# Shaping a minibinder against a DUF1285 protein

A lone tryptophan stands out in the binding site of this target, a DUF1285 domain-containing protein from Myxococcota.

Target sequence: MGVLTEEQIEKMRAVGLRLDRSGTFWHESADVTHPRLRQALLRWLDVRDDGKDIIRLDDKRYAYVEIEDAHLRARSAHWDGDHCTVLWDDDQEEELDYAHLRQATDHALYTTARGGKLRGRIAGSAYHAVAERIVETADGFELEAAGQRWKILNAA

Starting minibinder, 75 residues: MEEFEDFSPNDQKLVFYLMYVMLGQNPGATIDDIKDPEVKAIGKAAFESYEKNREKYKDAMKQFKKFVEERRKAQ

Computed backbone of the complex, before any changes:
């Protein structure tokens, strides 16, 4: 294997990696099955300044990934007082981003994660946990959290 | 401890692809400067296992080398 030019490196960044709606990675036509490899890929998820989805070691060392729906999926959520914490499928926790909630027609919430960089999907048992504090108003739905009410936008 | 050798053939192939693309053409020389400990551990295990028994990975390496050659020649 000889030295690659920058143009060759760019072409090779398209390694055929895809993250499907269920959170399964695919390399070409076969699924990525090893849990440690999956968790590493999730931890590598990043977005370039121009919006392209990647798995990244640093500014130069990254590969492209196709994200079908969201980067992260909630495993669980819980309330501690009026603050909600989400456990994402990369095994990291953070407080729910209340300001960017969108509700899809399939009983799922979307929000942002990692300071706005990544998209997160909240469904299943995590959705039901968050939804304990959703209230219906004349104009739609709001989440009661952190001492205020946060509007939940409708998905398109 | 789960070893790289227990990854599926497709998972092993993906690791070789990523190490080559992300670390250039000398993955053994650059693995030590990886900051993420889990990524580093997977890369080290892949490199060490390949060095110990190259024949074990001949099919994965054949497919990987074909991918690299096609990309070098294409366009």
């Amino acid at each position: 294997m000889g030295v690659l030019t920058e143009e060759q490196i760019e072409k090779m960044r398209a390694v055929g990696l895809r993250l499907d709606r269920s959170g399964t990675f695919w390399h070409e036509s076969a699924d990525v099955t090893h849990p440690r490899l999956r968790q590493a890929l999730l931890r590598w998820l990043d977005v370039r300044d121009d919006g392209k989805d990647i798995i990244r070691l640093d500014d130069k060392r990254y590969a492209y990934v196709e994200i079908e729906d969201a980067h992260l999926r909630a495993r669980s959520a819980h309330w501690d007082g009026d603050h909600c914490t989400v456990l994402w499928d990369d095994d990291q926790e953070e407080e729910l981003d209340y300001a960017h909630l969108r509700q899809a027609t399939d009983h799922a919430l979307y929000t942002t994660a990692r300071g706005g960089k990544l998209r997160g999907r909240i469904a299943g048992s995590a959705y039901h946990a968050v939804a304990e504090r959703i209230v219906e108003t004349a104009d739609g739905f709001e989440l009661e959290a952190a001492g205020q009410r946060w509007k939940i936008l409708n998905a398109a | 401890m789960e070893e790289f050798e227990d990854f599926s053939p497709n998972d092993q192939k993906l690791v070789f692809y990523l190490m080559y693309v992300m670390l250039g053409q000398n993955p053994g020389a650059t693995i030590d400067d990886i900051k993420d400990p889990e990524v580093k551990a997977i890369g080290k295990a892949a490199f060490e296992s390949y060095e110990k028994n190259r024949e074990k990975y001949k099919d994965a390496m054949k497919q990987f080398k074909k991918f690299v050659e096609e990309r070098r020649k294409a366009q």

Nothing here is measured in a lab: structures and outcomes alike are computed. Each design is made from, and compared with, the best so far, called the parent. Residues belong to the binder unless marked as the target's.

## K65L and R71D

If we introduce K65L and R71D, should we expect the binder to improve? No, expect a decline.

In helix 3, Arg71 rests on target Met12 and hydrogen-bonds to the backbone of target Ala14, while Lys65 has no steady partner. The new design cannot be placed confidently. A short, charged aspartate may suit the methionine poorly, though either swap could be responsible.

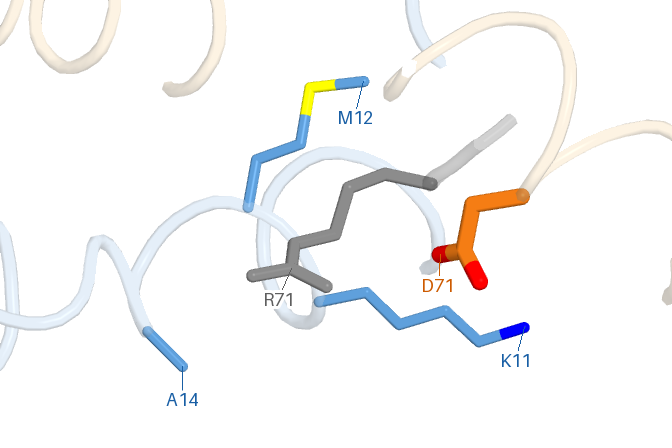
R71D laid onto the parent's pose, with the old side chain gray, the new one orange, and target Lys11, Met12 and Ala14 blue. Only one of the repeated predictions is pictured each time, with dashes for its possible hydrogen bonds; some don't hold up in repeat predictions, and the text doesn't count them.

## M22A and R72M

Is predicted binding preserved, improved or reduced following M22A and R72M? Preserved, and the parent stays.

In helix 1, Ala22 keeps target Leu57 and Arg61 but gives up target Trp44, Ile55 and Tyr62. Position 72 shifts from target Leu4 to Gln8. Methionine's long reach at 22 seems dispensable, perhaps because Ile42 now meets target Trp44.

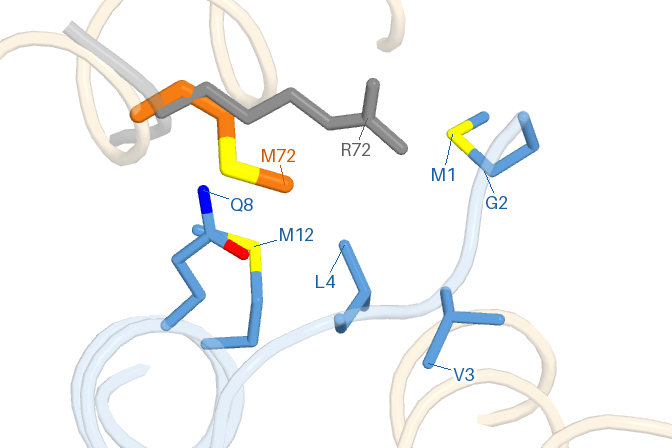
R72M with target Leu4, Gln8 and Met12.

## M22D and Q25N

Weaker or stronger: the binder with M22D and Q25N? Much weaker, by prediction.

Loop residue Gln25 has no lasting contact, whereas Met22 lies in a largely hydrophobic patch. No reliable arrangement emerges after the swaps, plausibly because burying aspartate there strips water from its charge.

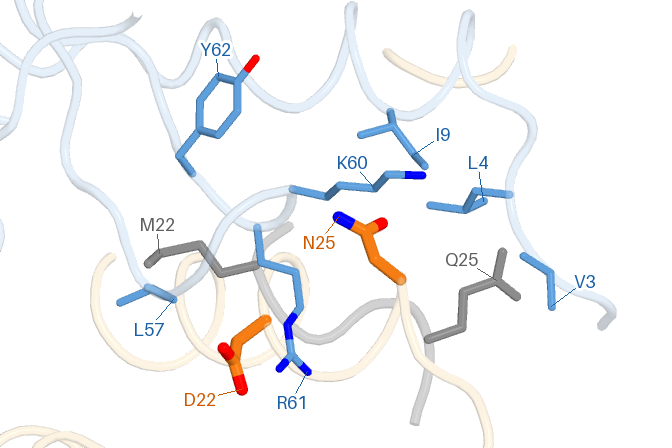
M22D and Q25N with target Leu57, Arg61 and Tyr62.

## L14M and Q25L

Should L14M and Q25L improve the binder? No, expect a decline.

In helix 1, Met14 keeps target His27 but trades target Leu17 for Leu37. Leu25 picks up target Ile9, while Leu18 loses target Ile55. Branched leucine may fit position 14 better than flexible methionine.

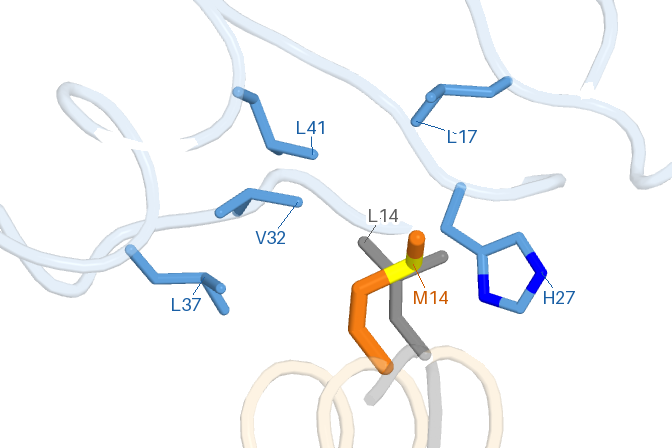
L14M with target Leu17, His27 and Leu37.

## D11L, K65W, V68M and R72V

How does predicted binding fare with D11L, K65W, V68M and R72V? It is greatly reduced.

Asp11 in helix 1 hydrogen-bonds to target Thr33 and His34, and Val68 and Arg72 touch target Met12 and Leu4 respectively. The new placement is uncertain. A bulky, nonpolar leucine may sit badly against the target's loop backbone, but the three helix 3 swaps could also contribute.

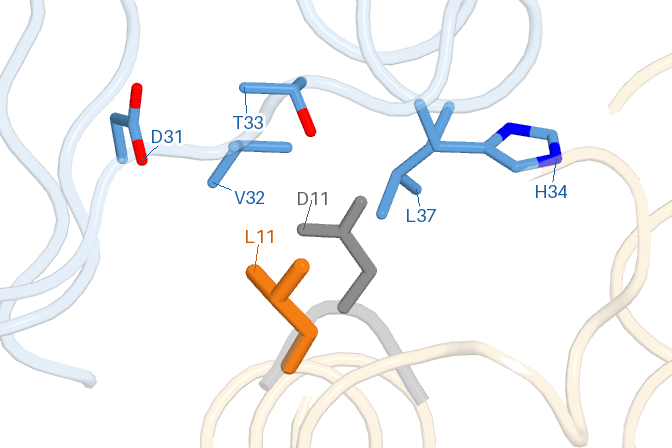
D11L with target Thr33, His34 and Leu37.

## E2P, L18Y, V39F and I42M

Do E2P, L18Y, V39F and I42M make binding weaker or stronger? Far weaker, the prediction says.

Leu18 in helix 1 and Val39 in helix 2 both lean on target Trp44, while Glu2 and Ile42 make little or no contact. No dependable complex is found afterward. Two added aromatic rings may crowd the tryptophan.

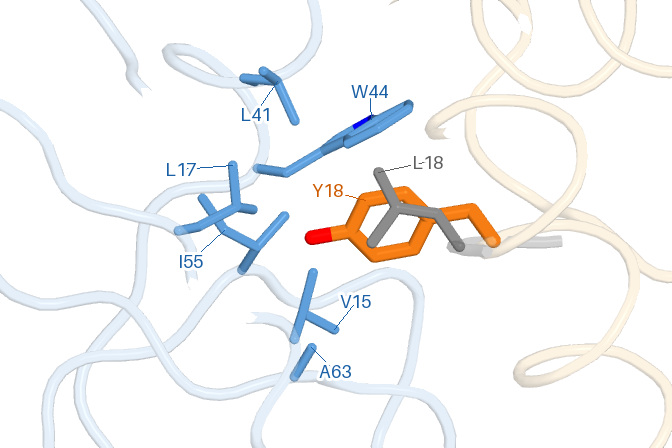
L18Y with target Leu41, Trp44 and Ile55.

## L23D and V39L

If we make L23D and V39L, should we expect a gain? No, expect a worse binder.

Leu39 keeps target Trp44 and adds target Leu57, and Asp36 gains a hydrogen bond to that tryptophan. Position 23, in helix 1, only grazes target Arg61 before and after. These contacts do not explain the decline.

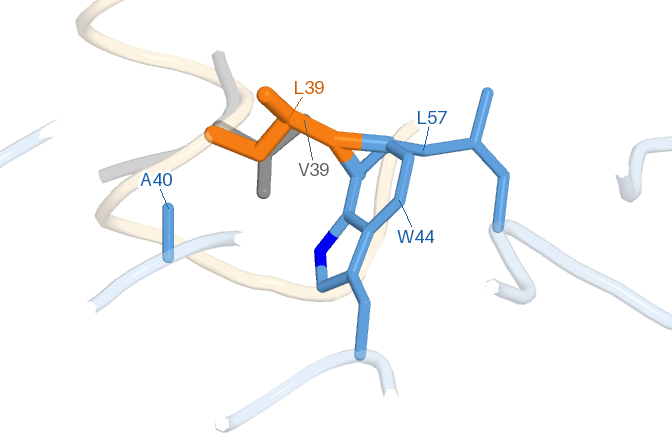
V39L with target Ala40, Trp44 and Leu57.

## Y17R, Q25L, I42A and R71M

Is modelled binding preserved, improved or reduced after Y17R, Q25L, I42A and R71M? Sharply reduced.

The parent sets Tyr17 of helix 1 against target His27, and Arg71 against target Met12. This design has no trustworthy placement. Losing the tyrosine's ring packing is one possible cause among four swaps.

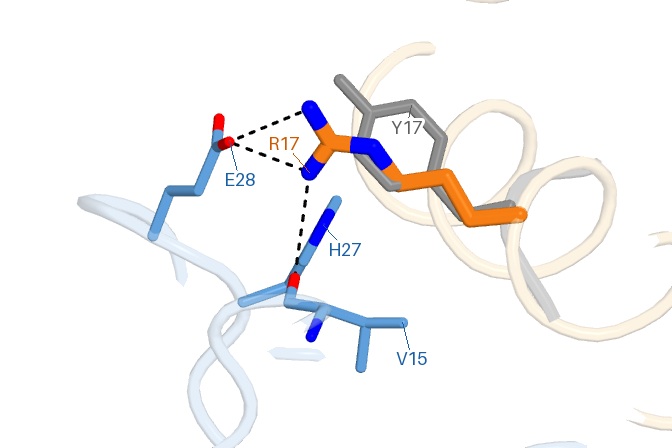
Y17R with target Val15, His27 and Glu28.

## Q25E and V39L

Weaker or stronger: the binder with Q25E and V39L? Much stronger in the prediction, and it becomes the parent.

Leu39, a carbon larger than valine, spans target Trp44 and Leu57. Glu25 merely brushes target Arg61, but Val21 gains a backbone hydrogen bond to that arginine and reaches target Leu57 and Tyr62. Fuller packing here may outweigh a few lost contacts. Since V39L also appears in the poorer L23D design, it cannot take sole credit.

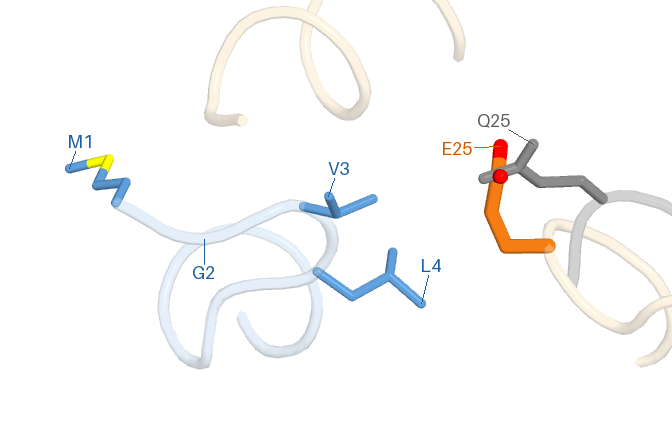
Q25E with target Met1, Val3 and Leu4.

## K13T, L14V, L18F and R71L

Should we expect improvement from K13T, L14V, L18F and R71L? No, expect a steep decline.

Lys13 forms a salt bridge with target Glu28, and Leu14 nestles against target Leu17 and His27. The new contacts cannot be read reliably. Removing the charge and shortening the leucine may loosen helix 1, although neither swap is isolated.

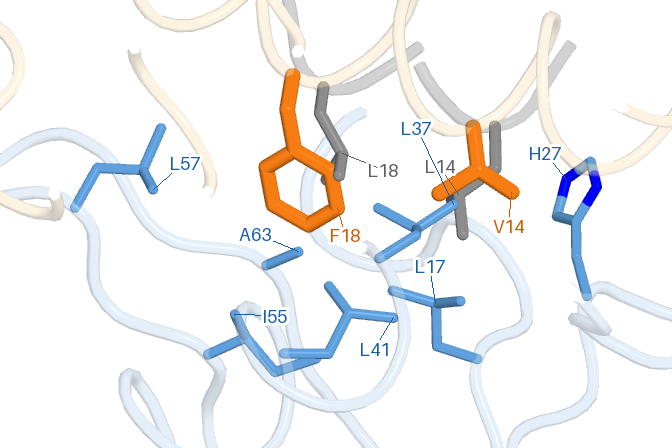
L18F and L14V with target Leu17, His27 and Leu41.

## E3R, L14K, F67S and A74G

What happens to computed binding with E3R, L14K, F67S and A74G? It is heavily reduced.

Glu3 pairs with target Arg36, Phe67 covers target Val15, and Ala74 meets target Gln8 and Lys11. The altered binder finds no convincing position. Charge repulsion at 3, a buried lysine at 14 and lost helix 3 packing are all plausible causes.

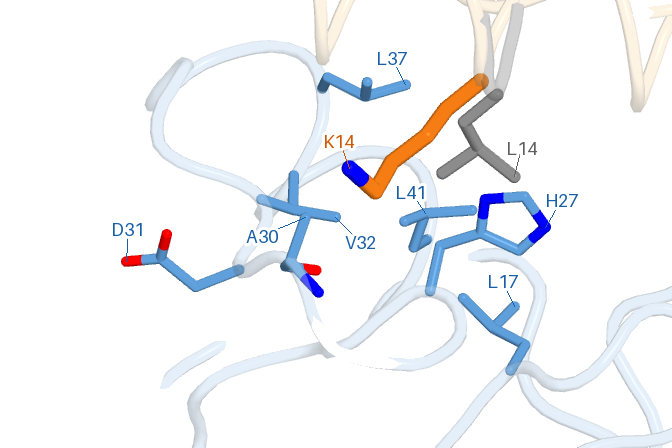
L14K with target Leu17, His27 and Leu37.

## S8D and L23F

Is the binder weaker or stronger with S8D and L23F? It is predicted to be far weaker.

Loop position 8 still skims target Thr33, and position 23 loses its faint touch on target Arg61. The harm may be indirect: Val21 and Gly24 lose backbone hydrogen bonds to that arginine, and Phe7 leaves target Leu37.

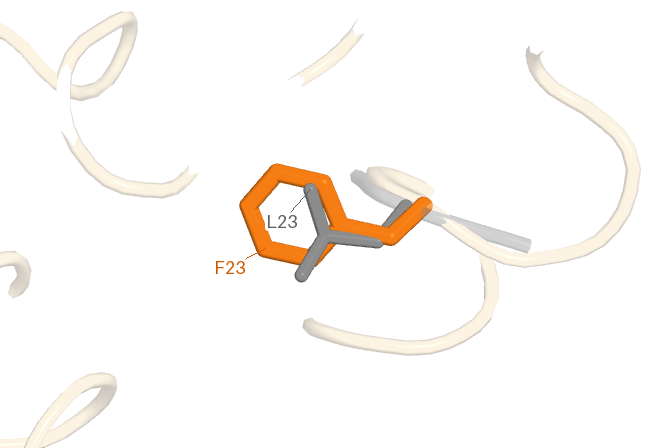
L23F, with no target residue near enough to draw.

## N10H and D11L

If we introduce N10H and D11L, should the binder improve? No, expect a large drop.

Asn10 hydrogen-bonds to the target backbone at Ala30 and Asp31, and Asp11 does so at target Thr33 and His34. The new complex is too uncertain to interpret. As with the earlier D11L design, this loop seems to prefer small polar partners.

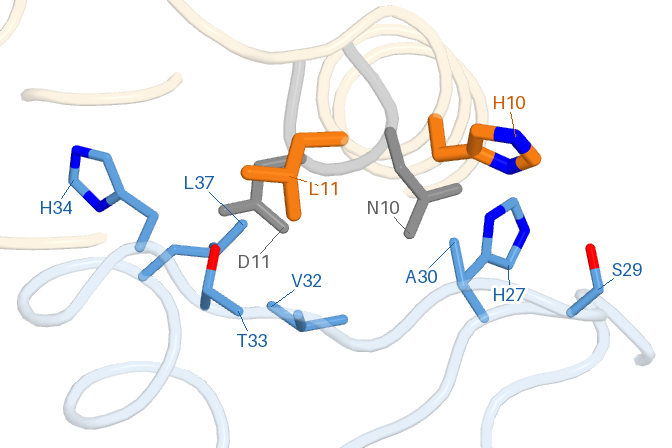
D11L and N10H with target Ala30, Thr33 and His34.

## K35E, D36N, A41I and R71I

Is predicted binding preserved, improved or reduced following K35E, D36N, A41I and R71I? Improved, and all four pass into the new parent.

Loop residue Asn36 stays on target Trp44, but its hydrogen bond moves to the backbone of target Leu57; unlike aspartate, an amide can donate one. Ile71 retains target Lys11 and Met12 and adds target Gln8, giving up arginine's hydrogen bonds. Positions 35 and 41 hardly engage the target, so 36 and 71 are the likelier contributors.

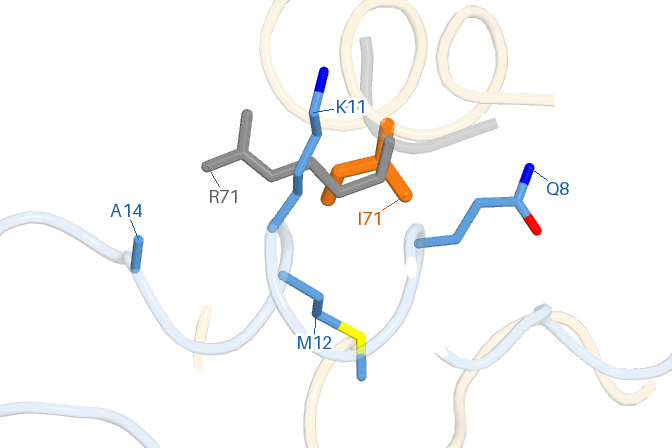
R71I with target Gln8, Lys11 and Met12.

## L14Q and E38L

Weaker or stronger: the binder with L14Q and E38L? Expect it to be much weaker.

Glu38 in helix 2 forms a salt bridge with target Arg43, which leucine cannot make, and glutamine brings a polar group to where Leu14 meets target Leu17. Either mismatch could explain why no clear docking emerges.

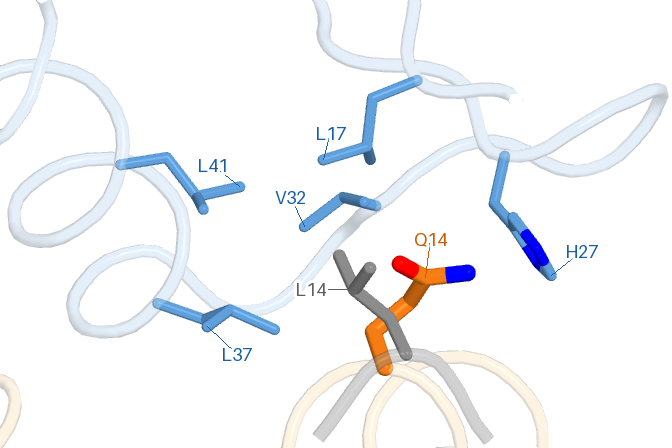
L14Q with target Leu17, His27 and Val32.

## D11T and I71V

Should D11T and I71V improve the binder? No, expect no meaningful change, so the parent stays.

Val71 touches target Gln8, Lys11 and Met12 as isoleucine does. Thr11 loses aspartate's hydrogen bonds and only grazes target Thr33, His34 and Leu37. Those bonds appear dispensable here, perhaps because threonine is still small and polar.

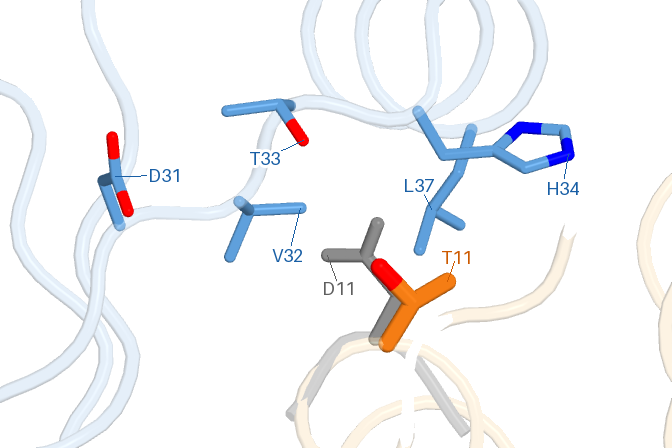
D11T with target Thr33, His34 and Leu37.

## D6Q, Y20L, M22W and Q75L

How does modelled binding respond to D6Q, Y20L, M22W and Q75L? It is greatly reduced.

Leu20 keeps target Met12, Trp22 hydrogen-bonds to target Asp58, Leu75 reaches target Gln8, and Gln6 has no steady partner. Elsewhere, Tyr17 loses its hydrogen bond to target Glu28, and Glu5 leaves target Pro35. The bulky Trp22 may shift helix 1, but the contacts hardly account for so large a drop.

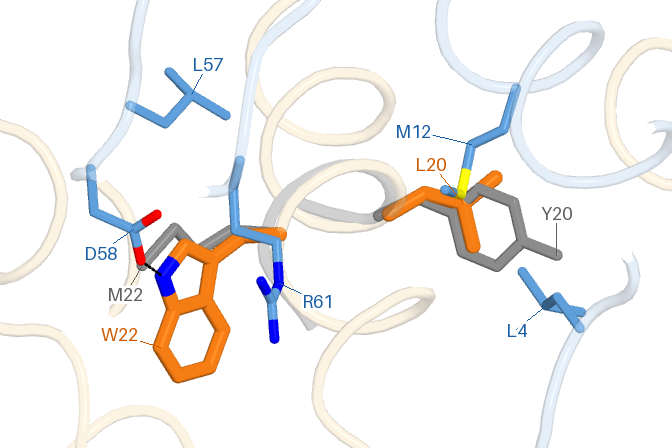
M22W and Y20L with target Met12, Leu57 and Asp58.

## E25V and L39E

Do E25V and L39E leave the binder weaker or stronger? Far weaker, as computed.

In this parent Glu25 lies against target Met1 and Leu4, and Leu39 against target Trp44 and Leu57. The design cannot be positioned with confidence, possibly because a carboxylate at 39 is costly to bury between hydrophobic side chains.

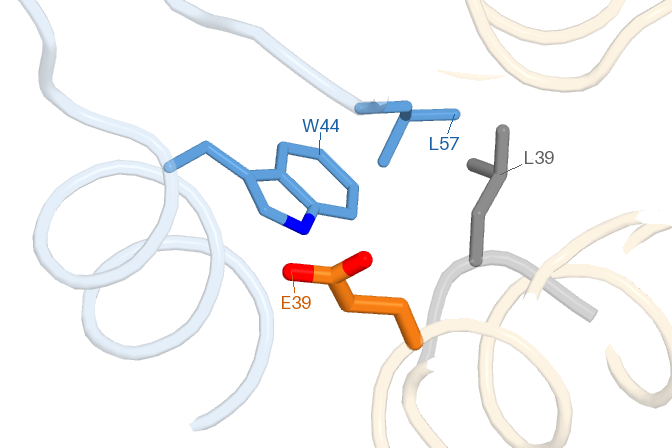
L39E with target Trp44 and Leu57.

## What does this target want from a binder?

The best design carries Q25E, K35E, D36N, V39L, A41I and R71I, and is predicted to bind far better than the start.

Its sequence: MEEFEDFSPNDQKLVFYLMYVMLGENPGATIDDIENPELKIIGKAAFESYEKNREKYKDAMKQFKKFVEEIRKAQ

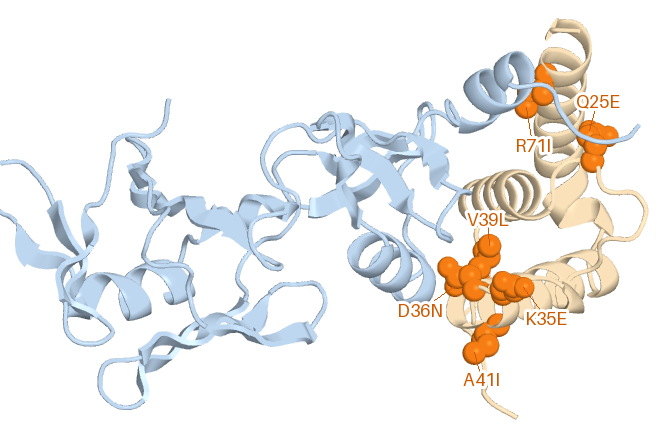
The final complex, with the target pale blue, the binder pale orange and the changed side chains as orange spheres.

The predictions favor medium-sized aliphatic side chains on three patches: Leu39 on target Trp44 and Leu57, Leu14 on target Leu17 and His27, and isoleucine or valine at 71 on target Met12. Val21 and Met22 extend this packing, though alanine is tolerated at 22.

Around these patches, they favor small polar residues at 10 and 11, Tyr17 on target His27, Glu25 in the loop and Asn36 beside target Trp44. Lys13 and Glu38 supply the opposite charges for target Glu28 and Arg43.

They disfavor charge at 14, 22 or 39, leucine at 11, aromatic bulk at 18, 22 or 39, and aspartate or phenylalanine in place of Leu23. Because every design combines swaps, each of these preferences remains an inference.